# Antibody Fv variants against a Psychrobacter barstar family protein

The target is a barstar family protein from Psychrobacter.

Target sequence: MKQANMNQEAIAQEAMDQQAMNQKSISQAIHYVNQDHINQNGTALVADIPPTAVTIPVGDTLDKTTLLTSLAHACDFPSYFSHNWDSAWDCLTDSEVVHLTLDLTVVKRINTEDFNVFKSIIEDAYRDFGKPQLWVIVPSEDEV

Starting Fv, numbered sequentially along each chain: VH: QITLKESGPTLVKPTQTLTLTCTVSGFSLTSKLVHWIRQPPGKALEWLGVIKILGATFYNAAFMSRLTITKDNSKNQVVLTMNNMDPVDTATYYCARMEPPLRYFDYWGQGTLVTVSS VL: DIQMTQSPSSLSASVGDRVTITCKASQDIDDDLAWYQQKPGKAPKLLIYDASTRFTGVPDRFSGSGYGTDFTFTISSLQPEDIATYFCQQNYRLQATFGQGTKLEIK

Predicted structure:
Amino acid sequence: MKQANMNQEAIAQEAMDQQAMNQKSISQAIHYVNQDHINQNGTALVADIPPTAVTIPVGDTLDKTTLLTSLAHACDFPSYFSHNWDSAWDCLTDSEVVHLTLDLTVVKRINTEDFNVFKSIIEDAYRDFGKPQLWVIVPSEDEV
Amino acid sequence: QITLKESGPTLVKPTQTLTLTCTVSGFSLTSKLVHWIRQPPGKALEWLGVIKILGATFYNAAFMSRLTITKDNSKNQVVLTMNNMDPVDTATYYCARMEPPLRYFDYWGQGTLVTVSS
Amino acid sequence: DIQMTQSPSSLSASVGDRVTITCKASQDIDDDLAWYQQKPGKAPKLLIYDASTRFTGVPDRFSGSGYGTDFTFTISSLQPEDIATYFCQQNYRLQATFGQGTKLEIK
């Protein structure tokens, strides 16, 4: 599994994808928020992120294990949660949580394959059950 | 070895209730979803419903008023109950295992033909 | 519901022929499409998922392609044991829907 130097490029690519999606009017389960909108007053998220949003706790690394553990904590999954993608979708669709945030700006390493599966779990749940939606906070990029 | 097997009556009279049992082996019902799907003779497969790992159910809207799916994880069984059977419900009934999040059916039971007639 | 329209409904071909079957979705389903083989009196077997990925143990002569609404399944060199009905399934929604099938016969 590739993690170290590819993660910085993967995080930069997510920021570039956010710019493309913002130029297209798309009503989606996954929303991208520029870090600049978040840092202005600690609560600047109200305009871009619902105030009811629950934070997915993040550390240095995002991979299958950390994503499943963090989602389980954020959504209060049952103690018998089997740490796999199938169980995550199942618990997520039964959870009362409707809005989630995930801050990529504090992440050092990301497994892009695992993160894509994680996003697909959110999209699948939203498509059939109307919840949750995820706001992904991405780094700002200077424009030339 | 992963197996699924449907069991239950093969002949049901109109208005009666059908109960089919899917017995699974080689995997746990606490980690994989099992769906019920039927195939009327000469026609396309029709998805009936699923019971989720934690016990919530999701049904095809066309059948939800008369369809119940339950499971017993310790017995490795998923049970389909379908009320008010009609001759148009004649079909081969399958249980099949899904691989979420991909939602394809990687293993199927052999199927059981249920005939609804007087 | 997402309708899956499959064509042709039946097809005759000789051993060694290239066979092509199409499946059209009534709405955009990304690449969330699977192909199955079903022999008479038997349960379906998964061949292709995510439109183009072969399931474990599936011979290389089976392939799939497509994205959005239009999907193609191909058998590059037909073998005698490939006599079956082939059908697609969308997995974009939890409620699966299936094509009517293409009955493949050998001349």

All structures and outcomes are computed rather than measured, with each effect inferred by comparing how predicted interfaces score.

## Step 1: heavy I53L and A56S

Q: In CDR-H2, heavy Ile53 lies against target Asp90 and hydrogen-bonds to it through the backbone, while heavy Ala56 grazes target Asp94. What do I53L and A56S do?

A: The variant ranks better and becomes the working design. Heavy Leu53 keeps the old contacts, heavy Ser56 hydrogen-bonds to target Asp94, and heavy Phe58 now meets target Phe129. A small hydroxyl plausibly suits the carboxylate, though neither mutation is tested alone.

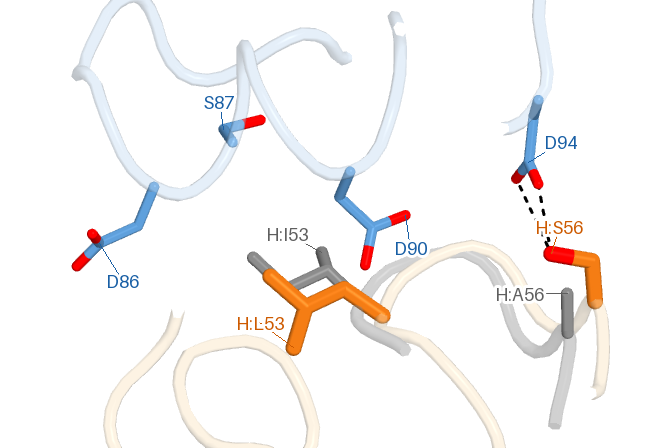
Heavy I53L and A56S near target Asp90 and Asp94, with old side chains gray, new ones orange and target residues blue. Only one of the repeated predictions is pictured each time, with dashes for its possible hydrogen bonds; the description keeps to bonds found in a majority of the models.

## Step 2: heavy S56E and P101N

Q: Heavy Ser56 bonds to target Asp94, and heavy Pro101 in CDR-H3 rests on target Trp89 and Ile121. How do S56E and P101N fare?

A: They rank far worse, with no reliable pose, and are dropped. Glutamate may repel target Asp94, and asparagine may fit the nonpolar patch poorly.

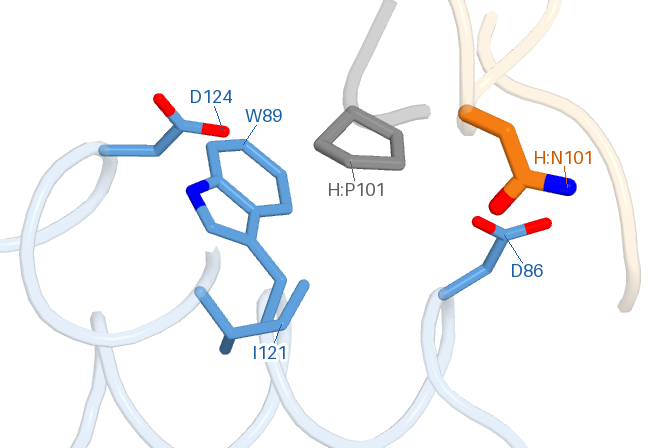
Heavy P101N, overlaid on the earlier pose, near target Trp89 and Ile121.

## Step 3: heavy K52G and L54A

Q: In CDR-H2, heavy Lys52 forms a salt bridge with target Asp94, hydrogen-bonds to Thr93 and touches Trp89 and Phe129. Heavy Leu54 contacts target Tyr80 and Cys91, its backbone bonding to Asp90. What follows from K52G and L54A?

A: The pair is computed to be highly unfavorable and is discarded. No dependable pose emerges, but shortening both side chains presumably sacrifices a charge pair and nonpolar contact.

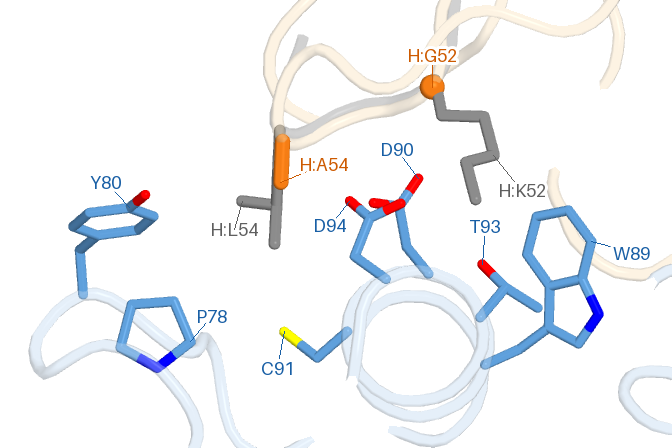
Heavy K52G and L54A, overlaid on the earlier pose, near target Tyr80, Trp89 and Asp94.

## Step 4: heavy L54W and light L94W

Q: Heavy Leu54 sits against target Tyr80 and Cys91. Light Leu94 in CDR-L3 touches target Trp89, Asp128 and Phe129, with a backbone bond to Asp128. What if both become tryptophan?

A: The result is far inferior by the score, so both leucines stay. Its placement is uncertain, but one or both indole rings may be too bulky.

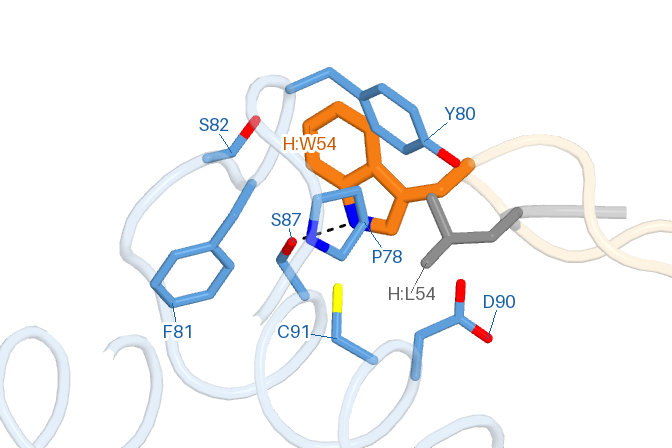
Heavy L54W near target Tyr80, Asp90 and Cys91.

## Step 5: heavy L33F and L54N

Q: Heavy Leu33 in CDR-H1 leans on target Trp89, and heavy Leu54 on target Tyr80 and Cys91. What is the effect of L33F and L54N?

A: Predicted affinity is much lower, and neither is kept. With no trustworthy pose, one can only suggest that phenylalanine crowds target Trp89 or that a polar amide replaces leucine's packing poorly.

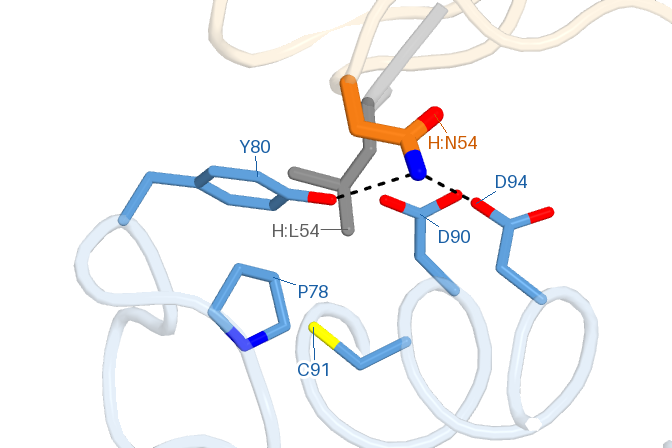
Heavy L54N near target Pro78, Tyr80 and Cys91.

## Step 6: heavy L53H and P101M

Q: Heavy Leu53 touches and backbone-bonds to target Asp90, while heavy Pro101 meets target Trp89 and Ile121. How do L53H and P101M compare?

A: They rank about level, leaving the working design unchanged. Heavy His53 only brushes target Asp86 and Asp90, and heavy Met101 lies on target Trp85 and Ile121. Target Asp90 gains a salt bridge from heavy Lys52 and contact from heavy Leu54, which leaves target Cys91. Gains and losses may cancel.

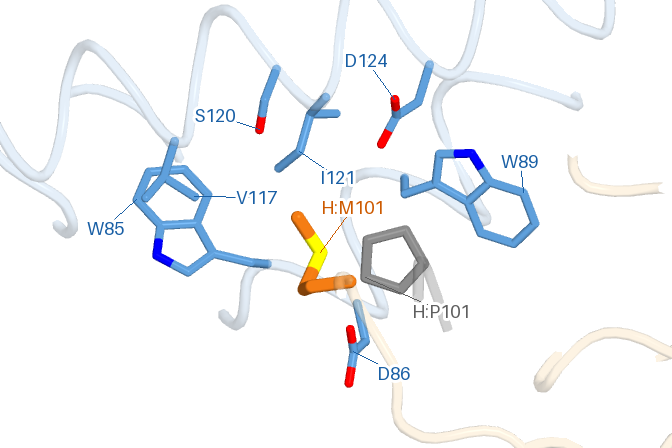
Heavy P101M near target Trp85, Trp89 and Ile121.

## Step 7: heavy L53W and S56R

Q: Heavy Leu53 and Ser56 engage target Asp90 and Asp94, respectively. What do L53W and S56R bring to this acidic helix?

A: They are predicted to be very harmful and are set aside. The pose is unresolved. Arginine complements the charge, so excess size at either position is a likelier explanation.

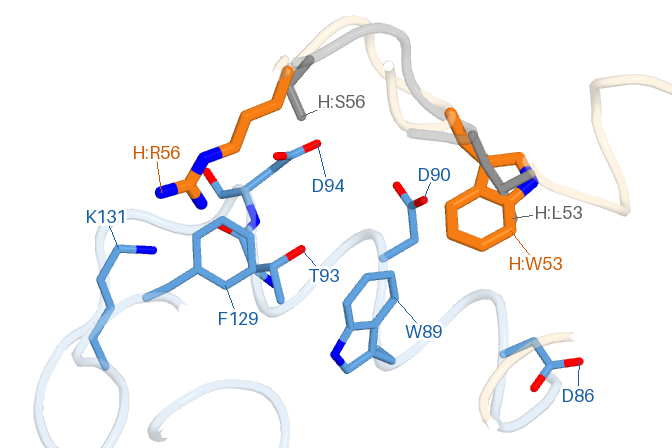
Heavy L53W and S56R, overlaid on the earlier pose, near target Asp90 and Asp94.

## Step 8: heavy E99H and light L94Y

Q: Heavy Glu99 in CDR-H3 lies near the similarly charged target Asp86, and light Leu94 nestles against target Trp89 and Phe129. What happens with heavy E99H and light L94Y?

A: The variant ranks far worse, lacks a reliable pose and is dropped. As in step 4, an aromatic ring at light 94 may fit badly, masking any relief of repulsion, although the histidine could also be responsible.

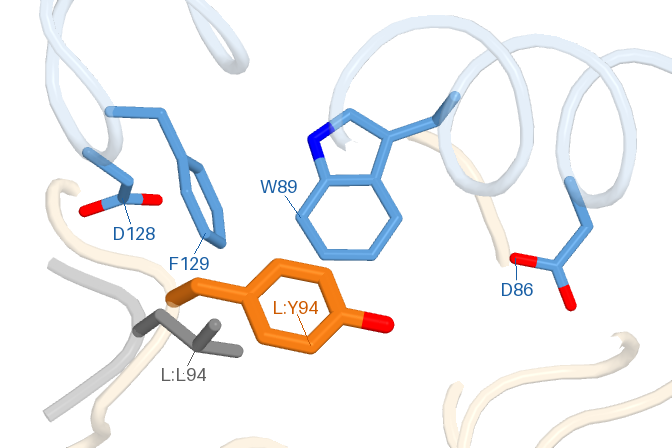
Light L94Y near target Trp89, Asp128 and Phe129.

## Step 9: heavy K52L and P101T

Q: Heavy Lys52 bonds to target Thr93 and Asp94, and heavy Pro101 contacts target Trp89 and Ile121. Where do K52L and P101T rank?

A: Far worse than the working design, which stands. The complex cannot be modelled with confidence. Leucine cannot make lysine's polar bonds, a possible cost shared with step 3.

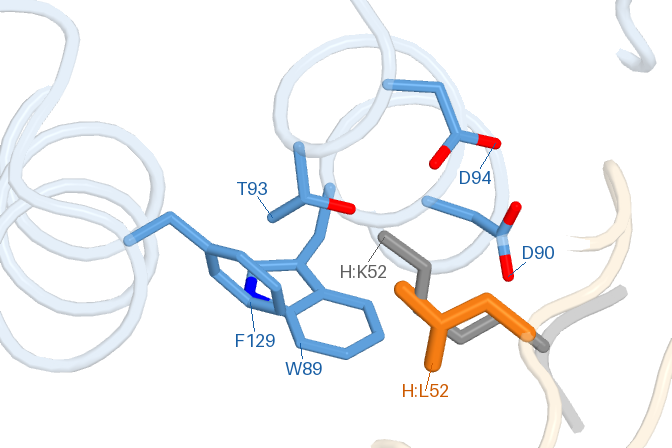
Heavy K52L, overlaid on the earlier pose, near target Thr93 and Asp94.

## Step 10: heavy L33G and light R93K

Q: Heavy Leu33 touches target Trp89. Light Arg93 in CDR-L3 lies along target Arg127 and hydrogen-bonds to its backbone. What do heavy L33G and light R93K change?

A: They are predicted to be harmless but offer no gain, and are not retained. Heavy Gly33 has no lasting contact, light Lys93 still touches target Arg127 without the bond, and heavy Leu53 reaches target Ser87. The lost interactions appear dispensable.

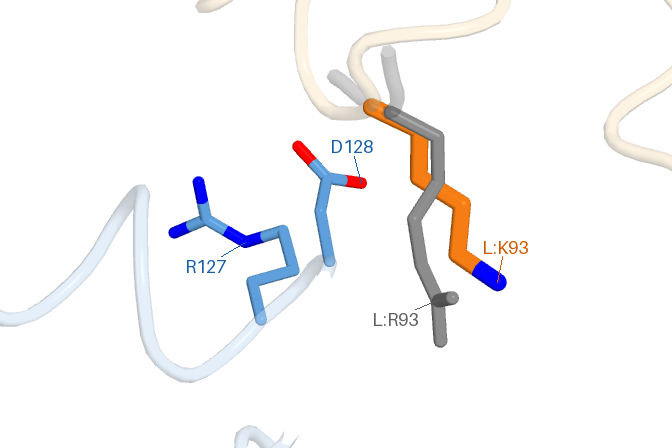
Light R93K near target Arg127 and Asp128.

## Step 11: heavy P100A and light D32N

Q: Heavy Pro100 in CDR-H3 rests on target Asp86 and Trp89, whereas light Asp32 in CDR-L1 makes no consistent contact. How do heavy P100A and light D32N fare?

A: The pair is superior by the score and joins the working design. Heavy Ala100 touches only target Asp86, and light Asn32 stays unengaged. Heavy Leu53 and Leu54 pick up target Ser87 and Asp94, respectively. These contacts do not clearly explain the gain; a freer loop or less negative charge near an acidic target might.

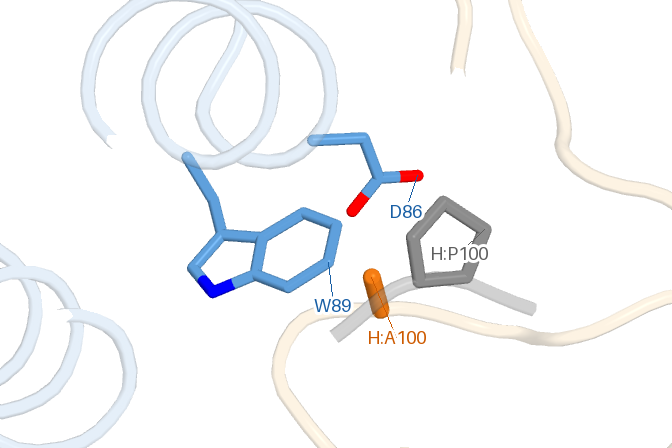
Heavy P100A near target Asp86 and Trp89.

## Step 12: heavy E99Q and P101T

Q: Heavy Glu99 still faces target Asp86, and heavy Pro101 now only skims target Trp85, Asp86, Ile121 and Asp124. What results from E99Q and P101T?

A: Predicted affinity is higher, and both carry forward. Heavy Gln99 hydrogen-bonds to target Asp86. So does heavy Thr101, through backbone and side chain, while contacting target Trp85 and Ile121. Heavy Ala100 gains target Trp89, though heavy Lys32 loses its salt bridge to target Asp86. Trading repulsion for hydrogen bonds probably helps, and threonine's success here points to K52L as the problem in step 9.

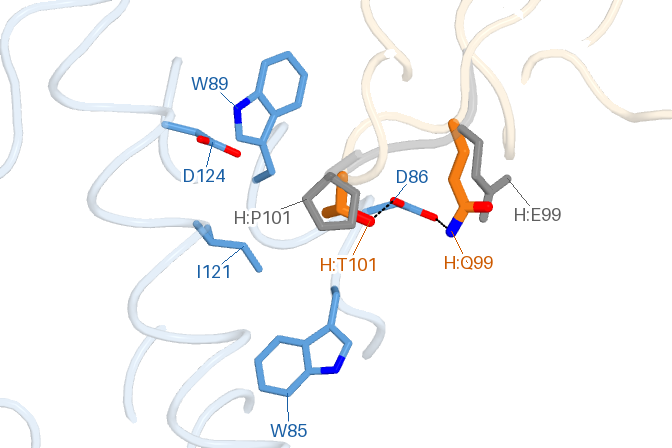
Heavy E99Q and P101T near target Trp85, Asp86 and Ile121.

## Step 13: heavy F58Y and A100H

Q: Heavy Phe58 in CDR-H2 meets target Phe129, and heavy Ala100 sits against target Asp86 and Trp89. What do F58Y and A100H do?

A: They are computed to be unfavorable and are left out. Heavy Tyr58 keeps its partner, and heavy His100 hydrogen-bonds to target Trp89 and, by its backbone, Asp86. However, heavy Gln99 loses its bond to target Asp86, and heavy Leu53 and Leu54 lose some packing. The larger histidine may displace its neighbors.

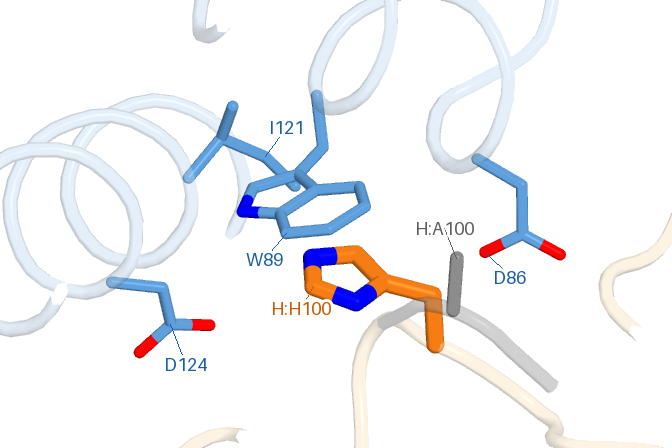
Heavy A100H near target Asp86 and Trp89.

## Step 14: heavy A100I and light Y92L

Q: Heavy Ala100 contacts target Asp86 and Trp89. Light Tyr92 in CDR-L3 lies against target Arg127, bonding through backbone and side chain. How do heavy A100I and light Y92L compare?

A: They rank far worse and are rejected. Heavy Ile100 keeps alanine's partners, but heavy Gln99 loses its hold on target Asp86. Light Leu92 retains only packing and the backbone bond to target Arg127. Crowding in CDR-H3, the missing hydroxyl, or both may be responsible.

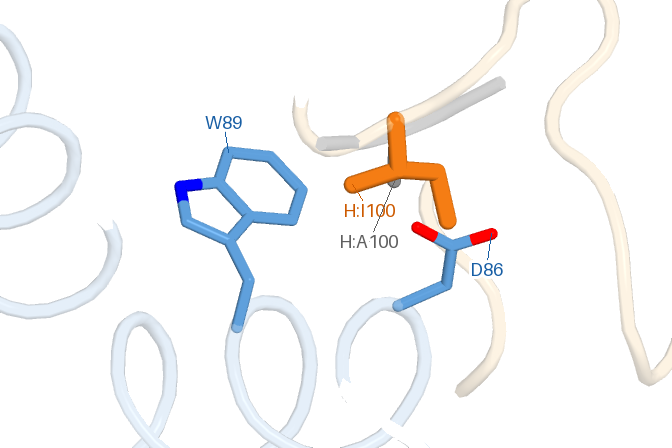
Heavy A100I near target Asp86 and Trp89.

## The resulting design

The best design comes from step 12 and carries heavy I53L, A56S, E99Q, P100A and P101T with light D32N. It ranks far better than the start, and its interface is predicted with confidence.

Its sequence: VH: QITLKESGPTLVKPTQTLTLTCTVSGFSLTSKLVHWIRQPPGKALEWLGVIKLLGSTFYNAAFMSRLTITKDNSKNQVVLTMNNMDPVDTATYYCARMQATLRYFDYWGQGTLVTVSS VL: DIQMTQSPSSLSASVGDRVTITCKASQDIDDNLAWYQQKPGKAPKLLIYDASTRFTGVPDRFSGSGYGTDFTFTISSLQPEDIATYFCQQNYRLQATFGQGTKLEIK

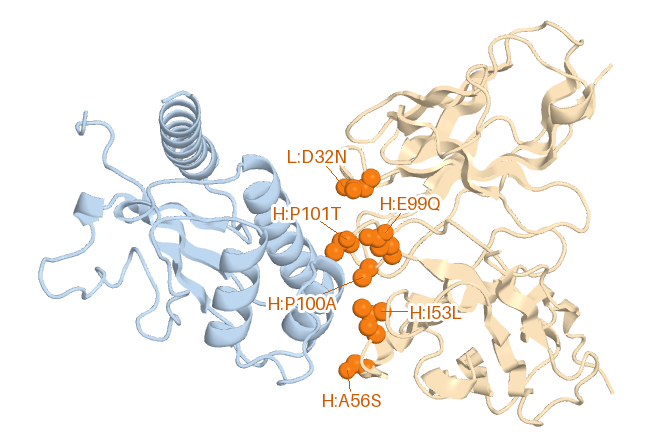
The whole final complex, with the target pale blue, the binder pale orange and side chains that differ from the start as orange spheres.

## What this target wants

The predictions favor hydrogen-bond donors and moderately sized nonpolar groups on this acidic, largely helical surface. Because the mutations come in pairs, preferences at single positions remain inferences.

In CDR-H2, they favor a positive heavy Lys52 and a small, polar Ser56 facing target Asp94. Heavy Leu53 and Leu54 cover target Asp90 and Tyr80, and heavy Phe58 meets target Phe129.

In CDR-H3, they favor neutral donors, heavy Gln99 and Thr101, around target Asp86, with a small heavy Ala100 between them. Heavy Arg103, never varied, pairs with target Asp128.

In CDR-L3, light Tyr92 offers a ring and hydroxyl to target Arg127, and the aliphatic light Leu94 fits against target Trp89 and Phe129.

The predictions argue against removing heavy Lys52, replacing the leucine at heavy 54 or light 94, putting long charged side chains at heavy 56, or enlarging heavy 100.